Q: A tyrosine on a loop, next to a lysine and near a helical stretch of mixed greasy and charged residues, marks this site on archaeal DNA-directed RNA polymerase subunit F. How are mutations in a 63-residue minibinder judged against it?

Target: MTDGQYVSLAEVRDMLTAENEKRELLPMQKYALAQATDVCHITKEQADELIAKLLELDFVKDNPALAVKIADILPKYPVDVRAICSKERLVRPLDAEMIDQILDTVAPYL

Starting binder: SSFSFFDFLGNMSVEQIRAYRIIMEMIDEGSSKEEIKEYIEEAKKEEPEVEEFLDVYEEDYLN

Co-folded model of the target and the binder:
Amino acid sequence: MTDGQYVSLAEVRDMLTAENEKRELLPMQKYALAQATDVCHITKEQADELIAKLLELDFVKDNPALAVKIADILPKYPVDVRAICSKERLVRPLDAEMIDQILDTVAPYL
Amino acid sequence: SSFSFFDFLGNMSVEQIRAYRIIMEMIDEGSSKEEIKEYIEEAKKEEPEVEEFLDVYEEDYLN
């Protein structure tokens, strides 16, 4: 279950789209919708599915913010994973196996 | 370079978006300019489509 503090870009896009159908959005909400729509190419269902799979990784399971960050960025290369995780306090140092697990998990959603 | 902030809005490729979001995340987490330059050099090798975008970013913000 995701709390409001760990909301994917796909969910933000869908929430603001639904709100925009009911009433005119505030300027800041219009900006957020435009940004989320422009950068997010997966459905909320796909994002939730990917986040759930990432949370199955032992070094991600207690860090839902990291799972959402990975799902929002969709890293494609090892350098992307190293950059995303460079300041994360992981349960163990990032290694090639962990990078491969992330990239393999994300690959179907690219 | 004629690239500007407004030129990005509504006109970025998926690859450019990914690279930009990674840089923003690195900044938010306190990465140095040198660490970001290292990411940029590797990213350009992996994804040639982002080369011009990242060269402009580096020139404008990191040099």

A: Every structure and binding outcome here is a computed prediction, not a measurement. Each variant is built from and compared with the best design so far, the incumbent.

Q: Binder Arg21 grazes the target, Glu25 forms a salt bridge with target Lys69, and Glu46 touches target Tyr77. Would isoleucine in place of Arg21, glycine in place of Glu25 and aspartate in place of Glu46 mature affinity?

A: No, predicted affinity erodes sharply, and no reliable binding pose emerges. Glycine forfeits the salt bridge and may loosen the helix, but no single mutation can be blamed.

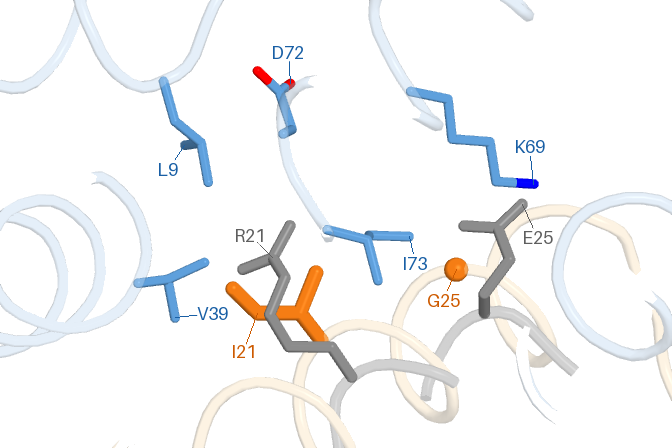
Isoleucine and glycine (orange) in place of Arg21 and Glu25 (gray), near target Lys69 and Ile73 (blue). The close-ups each come from a single predicted structure, whose polar contacts are dashed; a bond that most other predictions lack is treated as absent in the text.

Q: Binder Ile22 rests against target Ile73 and Asp80, Met26 against target Ala83, and Glu42 against target Val79 and Arg82. Do arginine in place of Ile22, leucine in place of Met26 and methionine in place of Glu42 make a better binder?

A: No, a much worse one is predicted, with no convincing placement. Burying arginine's charge is one possible cause.

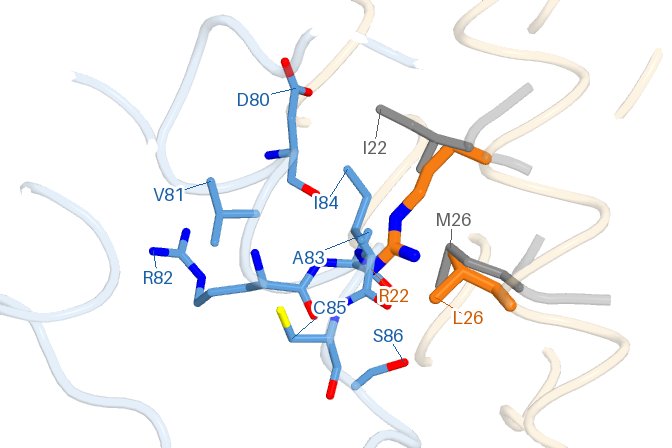
Arginine and leucine in place of Ile22 and Met26, overlaid on the earlier pose near target Asp80 and Ala83.

Q: Binder Tyr39 lies against target Val79 and Ala83 and hydrogen-bonds to target Asp80. Would binding be better or worse with methionine in place of Tyr39?

A: Far worse, by prediction, and the pose becomes uncertain. A flexible chain probably cannot replace the ring's broad surface, and it lacks the hydroxyl.

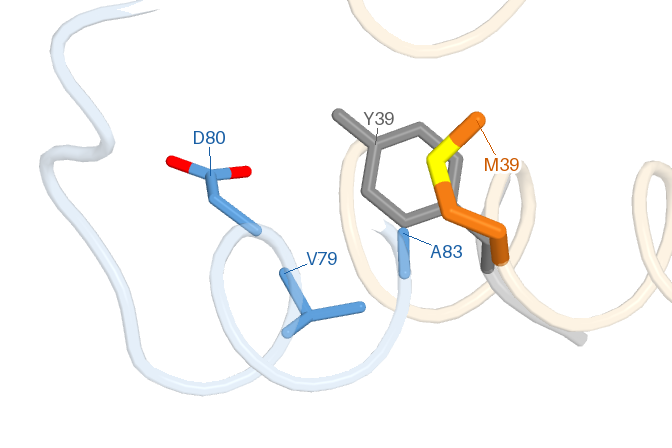
Methionine in place of Tyr39, near target Val79, Asp80 and Ala83.

Q: Binder Glu29 pairs with target Lys69, touches target Lys87 and sits near target Glu88. Would aspartate in place of Glu29 raise or lower binding?

A: Raise it, the predictions say, so this becomes the incumbent. Both lysine contacts persist, and the shorter acid may ease repulsion from target Glu88.

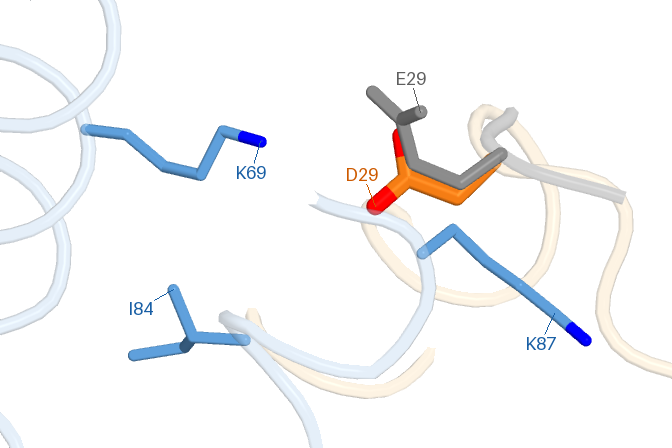
Aspartate in place of Glu29, near target Lys69 and Lys87.

Q: Binder Ile17 leans on target Val39. How does glutamine in place of Ile17 fare?

A: It fares far better in the model and is carried forward. Glutamine keeps that contact and hydrogen-bonds to target His41, while binder Arg21 gains a hydrogen bond to the backbone of target Asp72. The amide probably satisfies a polar partner that isoleucine cannot.

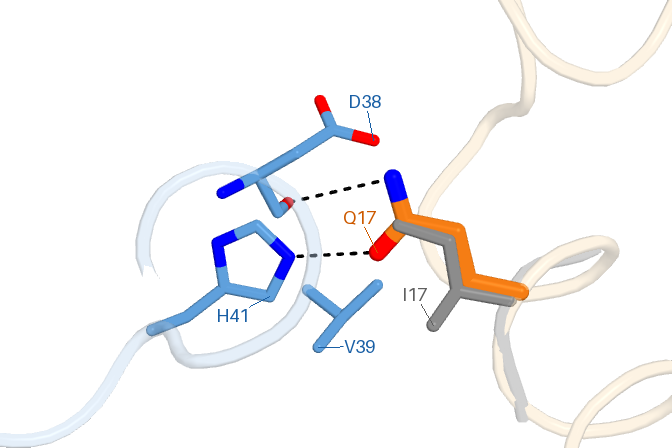
Glutamine in place of Ile17, near target Val39 and His41.

Q: Would arginine in place of Ile22 alone, at the contact with target Ile73 and Asp80, mature affinity?

A: No, computed affinity drops steeply, leaving no dependable pose. This spot likely cannot accommodate a long, charged side chain, even with an acid nearby.

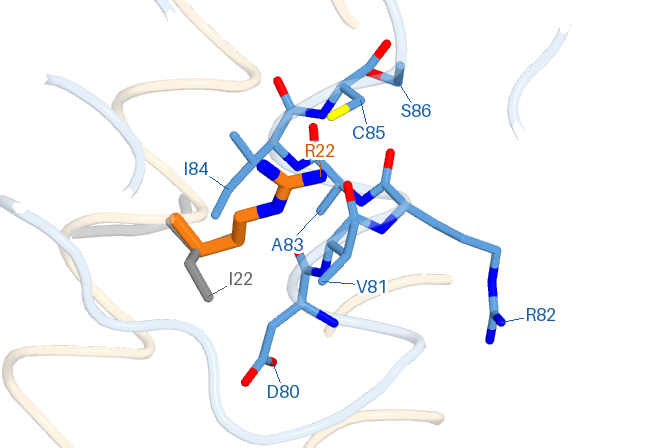
Arginine in place of Ile22, overlaid on the earlier pose near target Asp80 and Ile84.

Q: Binder Glu46 touches target Tyr77 and hydrogen-bonds to it through its own backbone. Does alanine in place of Glu46 make a better binder?

A: No, it is predicted to be no different, and the incumbent stays. Alanine still touches the tyrosine without the hydrogen bond, suggesting that neither bond nor charge matters much.

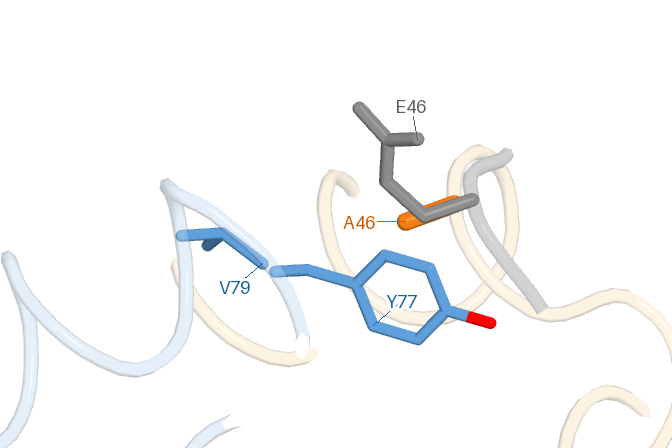
Alanine in place of Glu46, near target Tyr77 and Val79.

Q: Binder Glu25 pairs with target Lys69. Would binding be better or worse with aspartate in place of Glu25?

A: Neither; it is expected to be similar, so the incumbent stands. Aspartate keeps the salt bridge and adds contact with target Ile73. Either acid seems adequate.

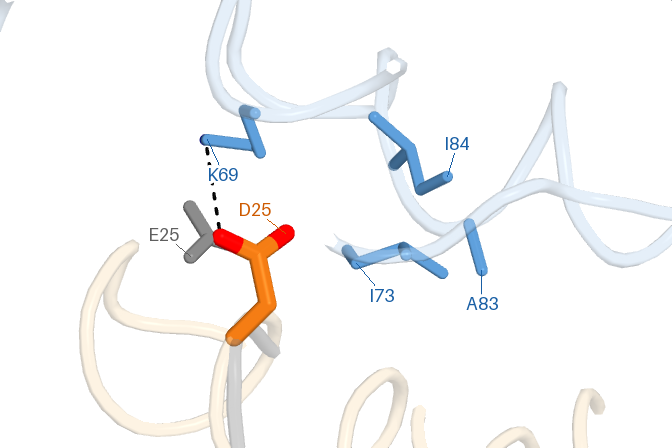
Aspartate in place of Glu25, near target Lys69 and Ile73.

Q: Binder Ser1 has no lasting target contact. Would glycine in place of Ser1 raise or lower binding?

A: Neither; predicted binding is about unchanged, and serine stays. Glycine also makes no steady contact, which probably explains it.

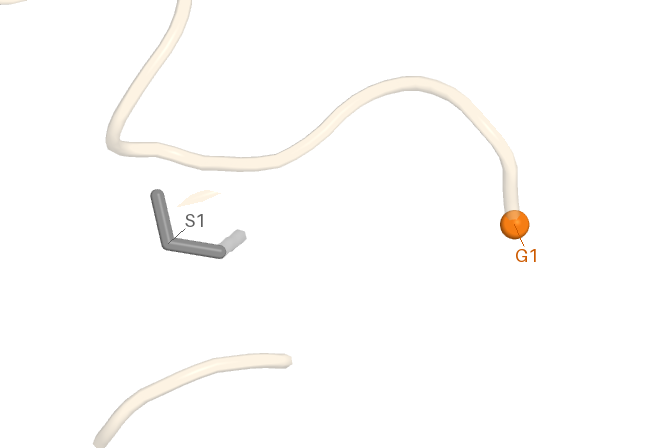
Glycine in place of Ser1, with the old binder overlaid on the new pose and no target residue nearby.

Q: Binder Gln17 bonds to target His41, and Glu25 to target Lys69. Binder Arg18 hydrogen-bonds to the backbone of target Leu74 and lies along target Pro75 and Lys76. How does a variant with methionine in place of Gln17, valine in place of Arg18 and phenylalanine in place of Glu25 fare?

A: It fares far worse in the model. Methionine touches target Val39, valine only brushes the surface, and phenylalanine meets target Lys69, Ile73 and Ile84. Greasy contact apparently cannot repay the combined loss of polar bonds.

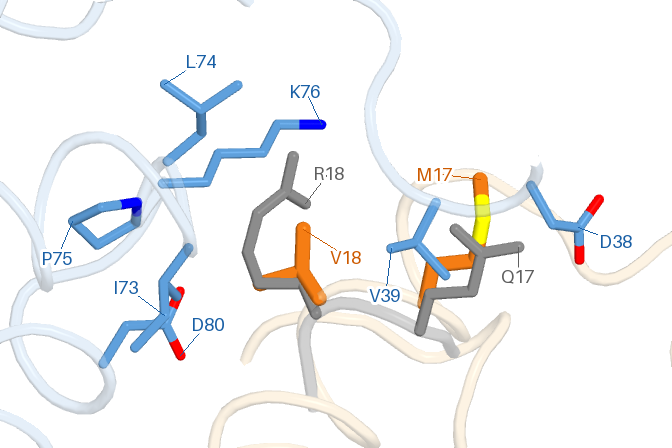
Valine and methionine in place of Arg18 and Gln17, near target Val39, Leu74 and Pro75.

Q: Binder Arg18 holds the target's Leu74 loop, Glu25 pairs with target Lys69, and Asp29 touches target Lys87. Would tryptophan in place of Arg18, tyrosine in place of Glu25 and glutamate in place of Asp29 mature affinity?

A: No, modelled affinity erodes badly, and the binder finds no clear seat. Bulky rings may disrupt the polar contacts, though the mutations' effects cannot be separated.

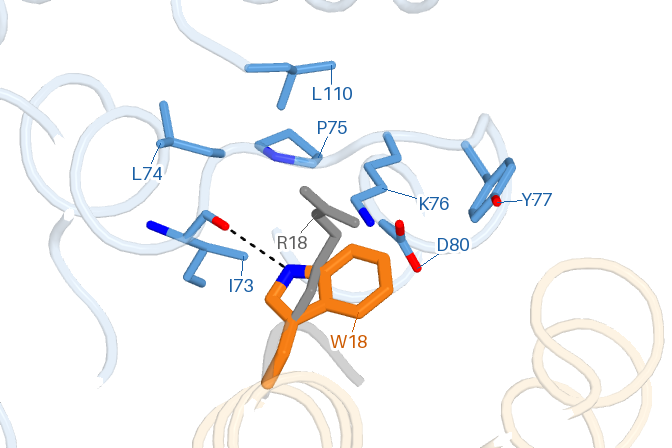
Tryptophan in place of Arg18, near target Leu74, Pro75 and Lys76.

Q: Binder Phe3 makes no consistent target contact. Does leucine in place of Phe3 make a better binder?

A: No, the prediction is much the same, and phenylalanine stays. Leucine likewise seems to sit outside the interface.

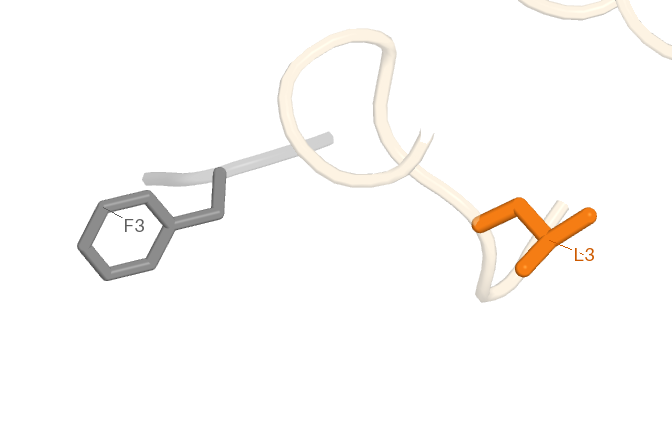
Leucine in place of Phe3, with the old binder overlaid on the new pose and no target residue nearby.

Q: Binder Arg21 bonds to the backbone of target Asp72, Glu25 pairs with target Lys69, and Glu46 touches target Tyr77. Would binding be better or worse with leucine in place of Arg21, aspartate in place of Glu25 and alanine in place of Glu46?

A: Better, by prediction, and all three enter the incumbent. Leucine settles against target Ile73, aspartate keeps the salt bridge, and alanine still touches the tyrosine. Binder Leu9 gains contact with target Val39, while binder Glu47 loses its salt bridge to target Lys76. The aspartate and alanine are each neutral alone, so leucine's hydrophobic contact is the likeliest cause, although a joint effect remains possible.

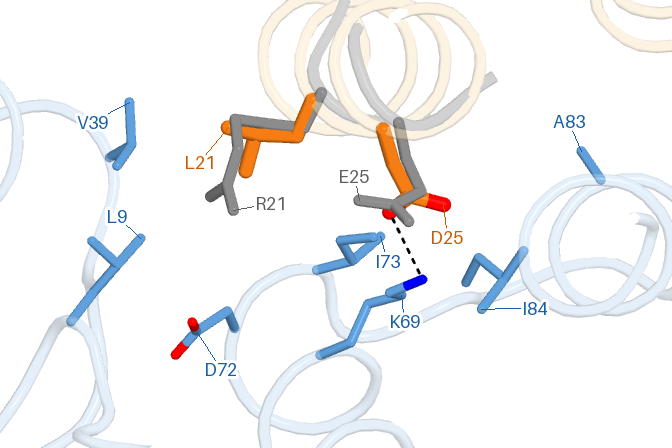
Aspartate and leucine in place of Glu25 and Arg21, near target Lys69, Asp72 and Ile73.

Q: Binder Glu42 rests on target Val79. Would aspartate in place of Glu42 raise or lower binding?

A: Neither; computed binding holds level, so glutamate stays. The shorter acid keeps that contact, which seems sufficient, and binder Leu21 also reaches target Val39.

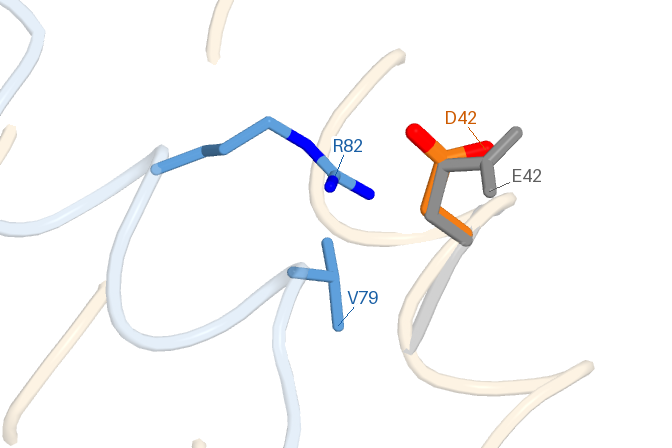
Aspartate in place of Glu42, near target Val79 and Arg82.

Q: Binder Phe6 touches target Tyr31 and Ala34, Arg18 holds the target's Leu74 loop, and Ile22 meets target Ile73 and Asp80. How do tyrosine in place of Phe6, histidine in place of Arg18 and valine in place of Ile22 fare together?

A: They fare far worse in the model. Tyrosine retains only target Tyr31, valine only target Asp80, and histidine leaves the loop for target Ile73 and Asp80. Binder Tyr39 gains a hydrogen bond to target Asp80, but binder Leu9 loses target Val39, and binder Gln17 loses a bond to the backbone of target Asp38. Releasing the loop may shift the binder, though this variant does not isolate that.

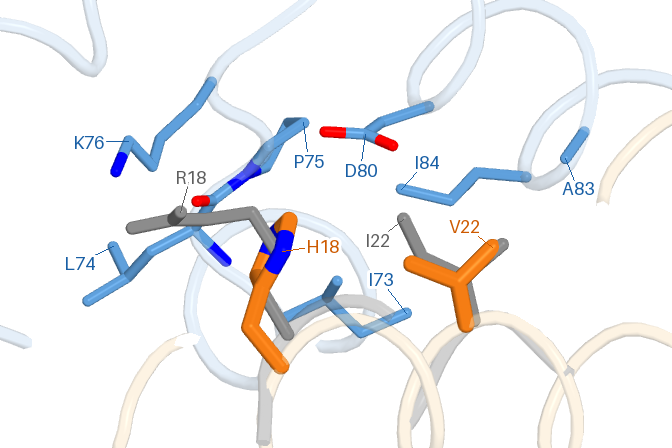
Histidine and valine in place of Arg18 and Ile22, near target Ile73, Leu74 and Asp80.

Q: Binder Glu47 touches and hydrogen-bonds to target Tyr77. Would tyrosine in place of Glu47 mature affinity?

A: No, it erodes predicted affinity. The ring touches target Tyr77 and Asp80, and its hydrogen bond goes to the latter. Binder Arg18 also no longer sits near the like charge of target Lys76. Losing the original hydrogen bond may matter, but the contacts do not clearly explain the decline.

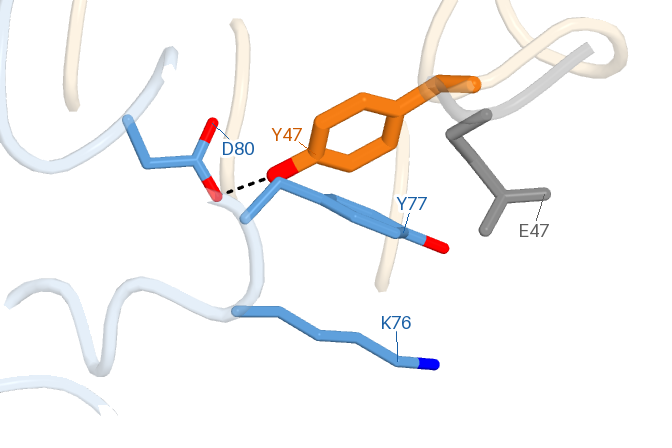
Tyrosine in place of Glu47, near target Lys76, Tyr77 and Asp80.

Q: Does valine in place of Ile22 alone, against target Ile73 and Asp80, make a better binder?

A: No, it is predicted to be about equal, and isoleucine stays. Valine touches only target Asp80, to which binder Tyr39 gains a hydrogen bond. This tolerance suggests that the earlier loss with valine involves the mutations at binder positions 6 or 18.

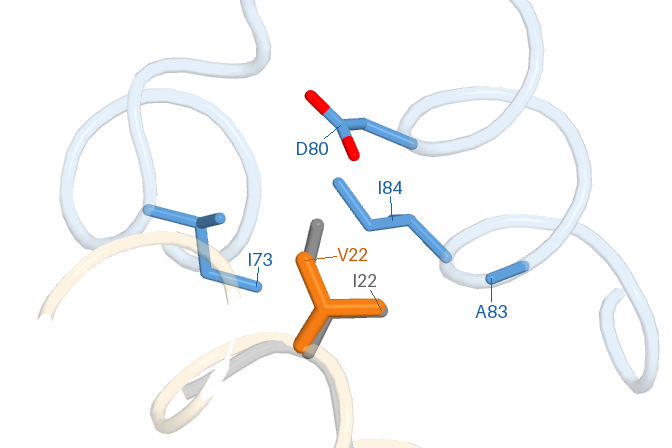
Valine in place of Ile22, near target Ile73 and Asp80.

Q: Which design comes out best overall?

A: The one carrying Gln17, Leu21, Asp25, Asp29 and Ala46. Its interface is confidently modelled, and it is predicted to bind far better than the start.

Final binder: SSFSFFDFLGNMSVEQQRAYLIIMDMIDDGSSKEEIKEYIEEAKKAEPEVEEFLDVYEEDYLN

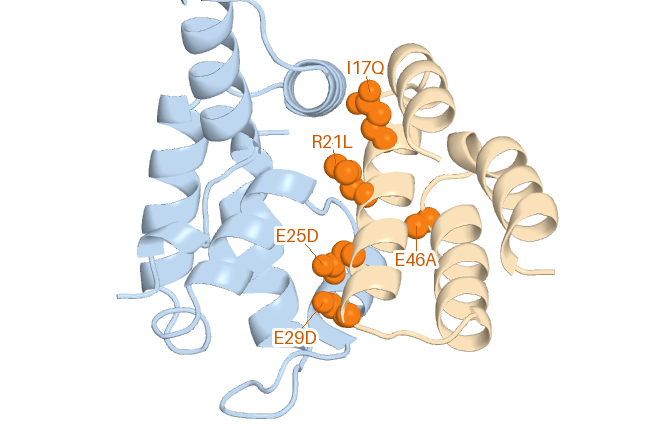
The final complex, with the target pale blue, the binder pale orange and the mutated side chains as orange spheres.

Q: What does this target want from a binder?

A: The predictions favor a helix with a hydrophobic center and polar contacts on either side. In the center, binder Leu21 and Ile22 cover target Ile73, with valine tolerated at 22. On one side, binder Gln17 bonds to target His41, and binder Arg18 to the backbone of target Leu74. On the other, acids at binder positions 25 and 29 pair with target Lys69. Either acid serves at 25, while aspartate is preferred at 29, although it lies near target Glu88 in the final model, so reduced repulsion is an uncertain explanation.

On and just beyond the binder's next helix, they favor Tyr39 against target Val79 and Ala83, and Glu47 bonded to target Tyr77. Binder positions 1, 3, 42 and 46 tolerate the mutations tried. The predictions argue against arginine at 22, methionine at 39 and tyrosine at 47. Every variant lacking Arg18 or an acid at 25 also fares far worse, though always with other mutations present.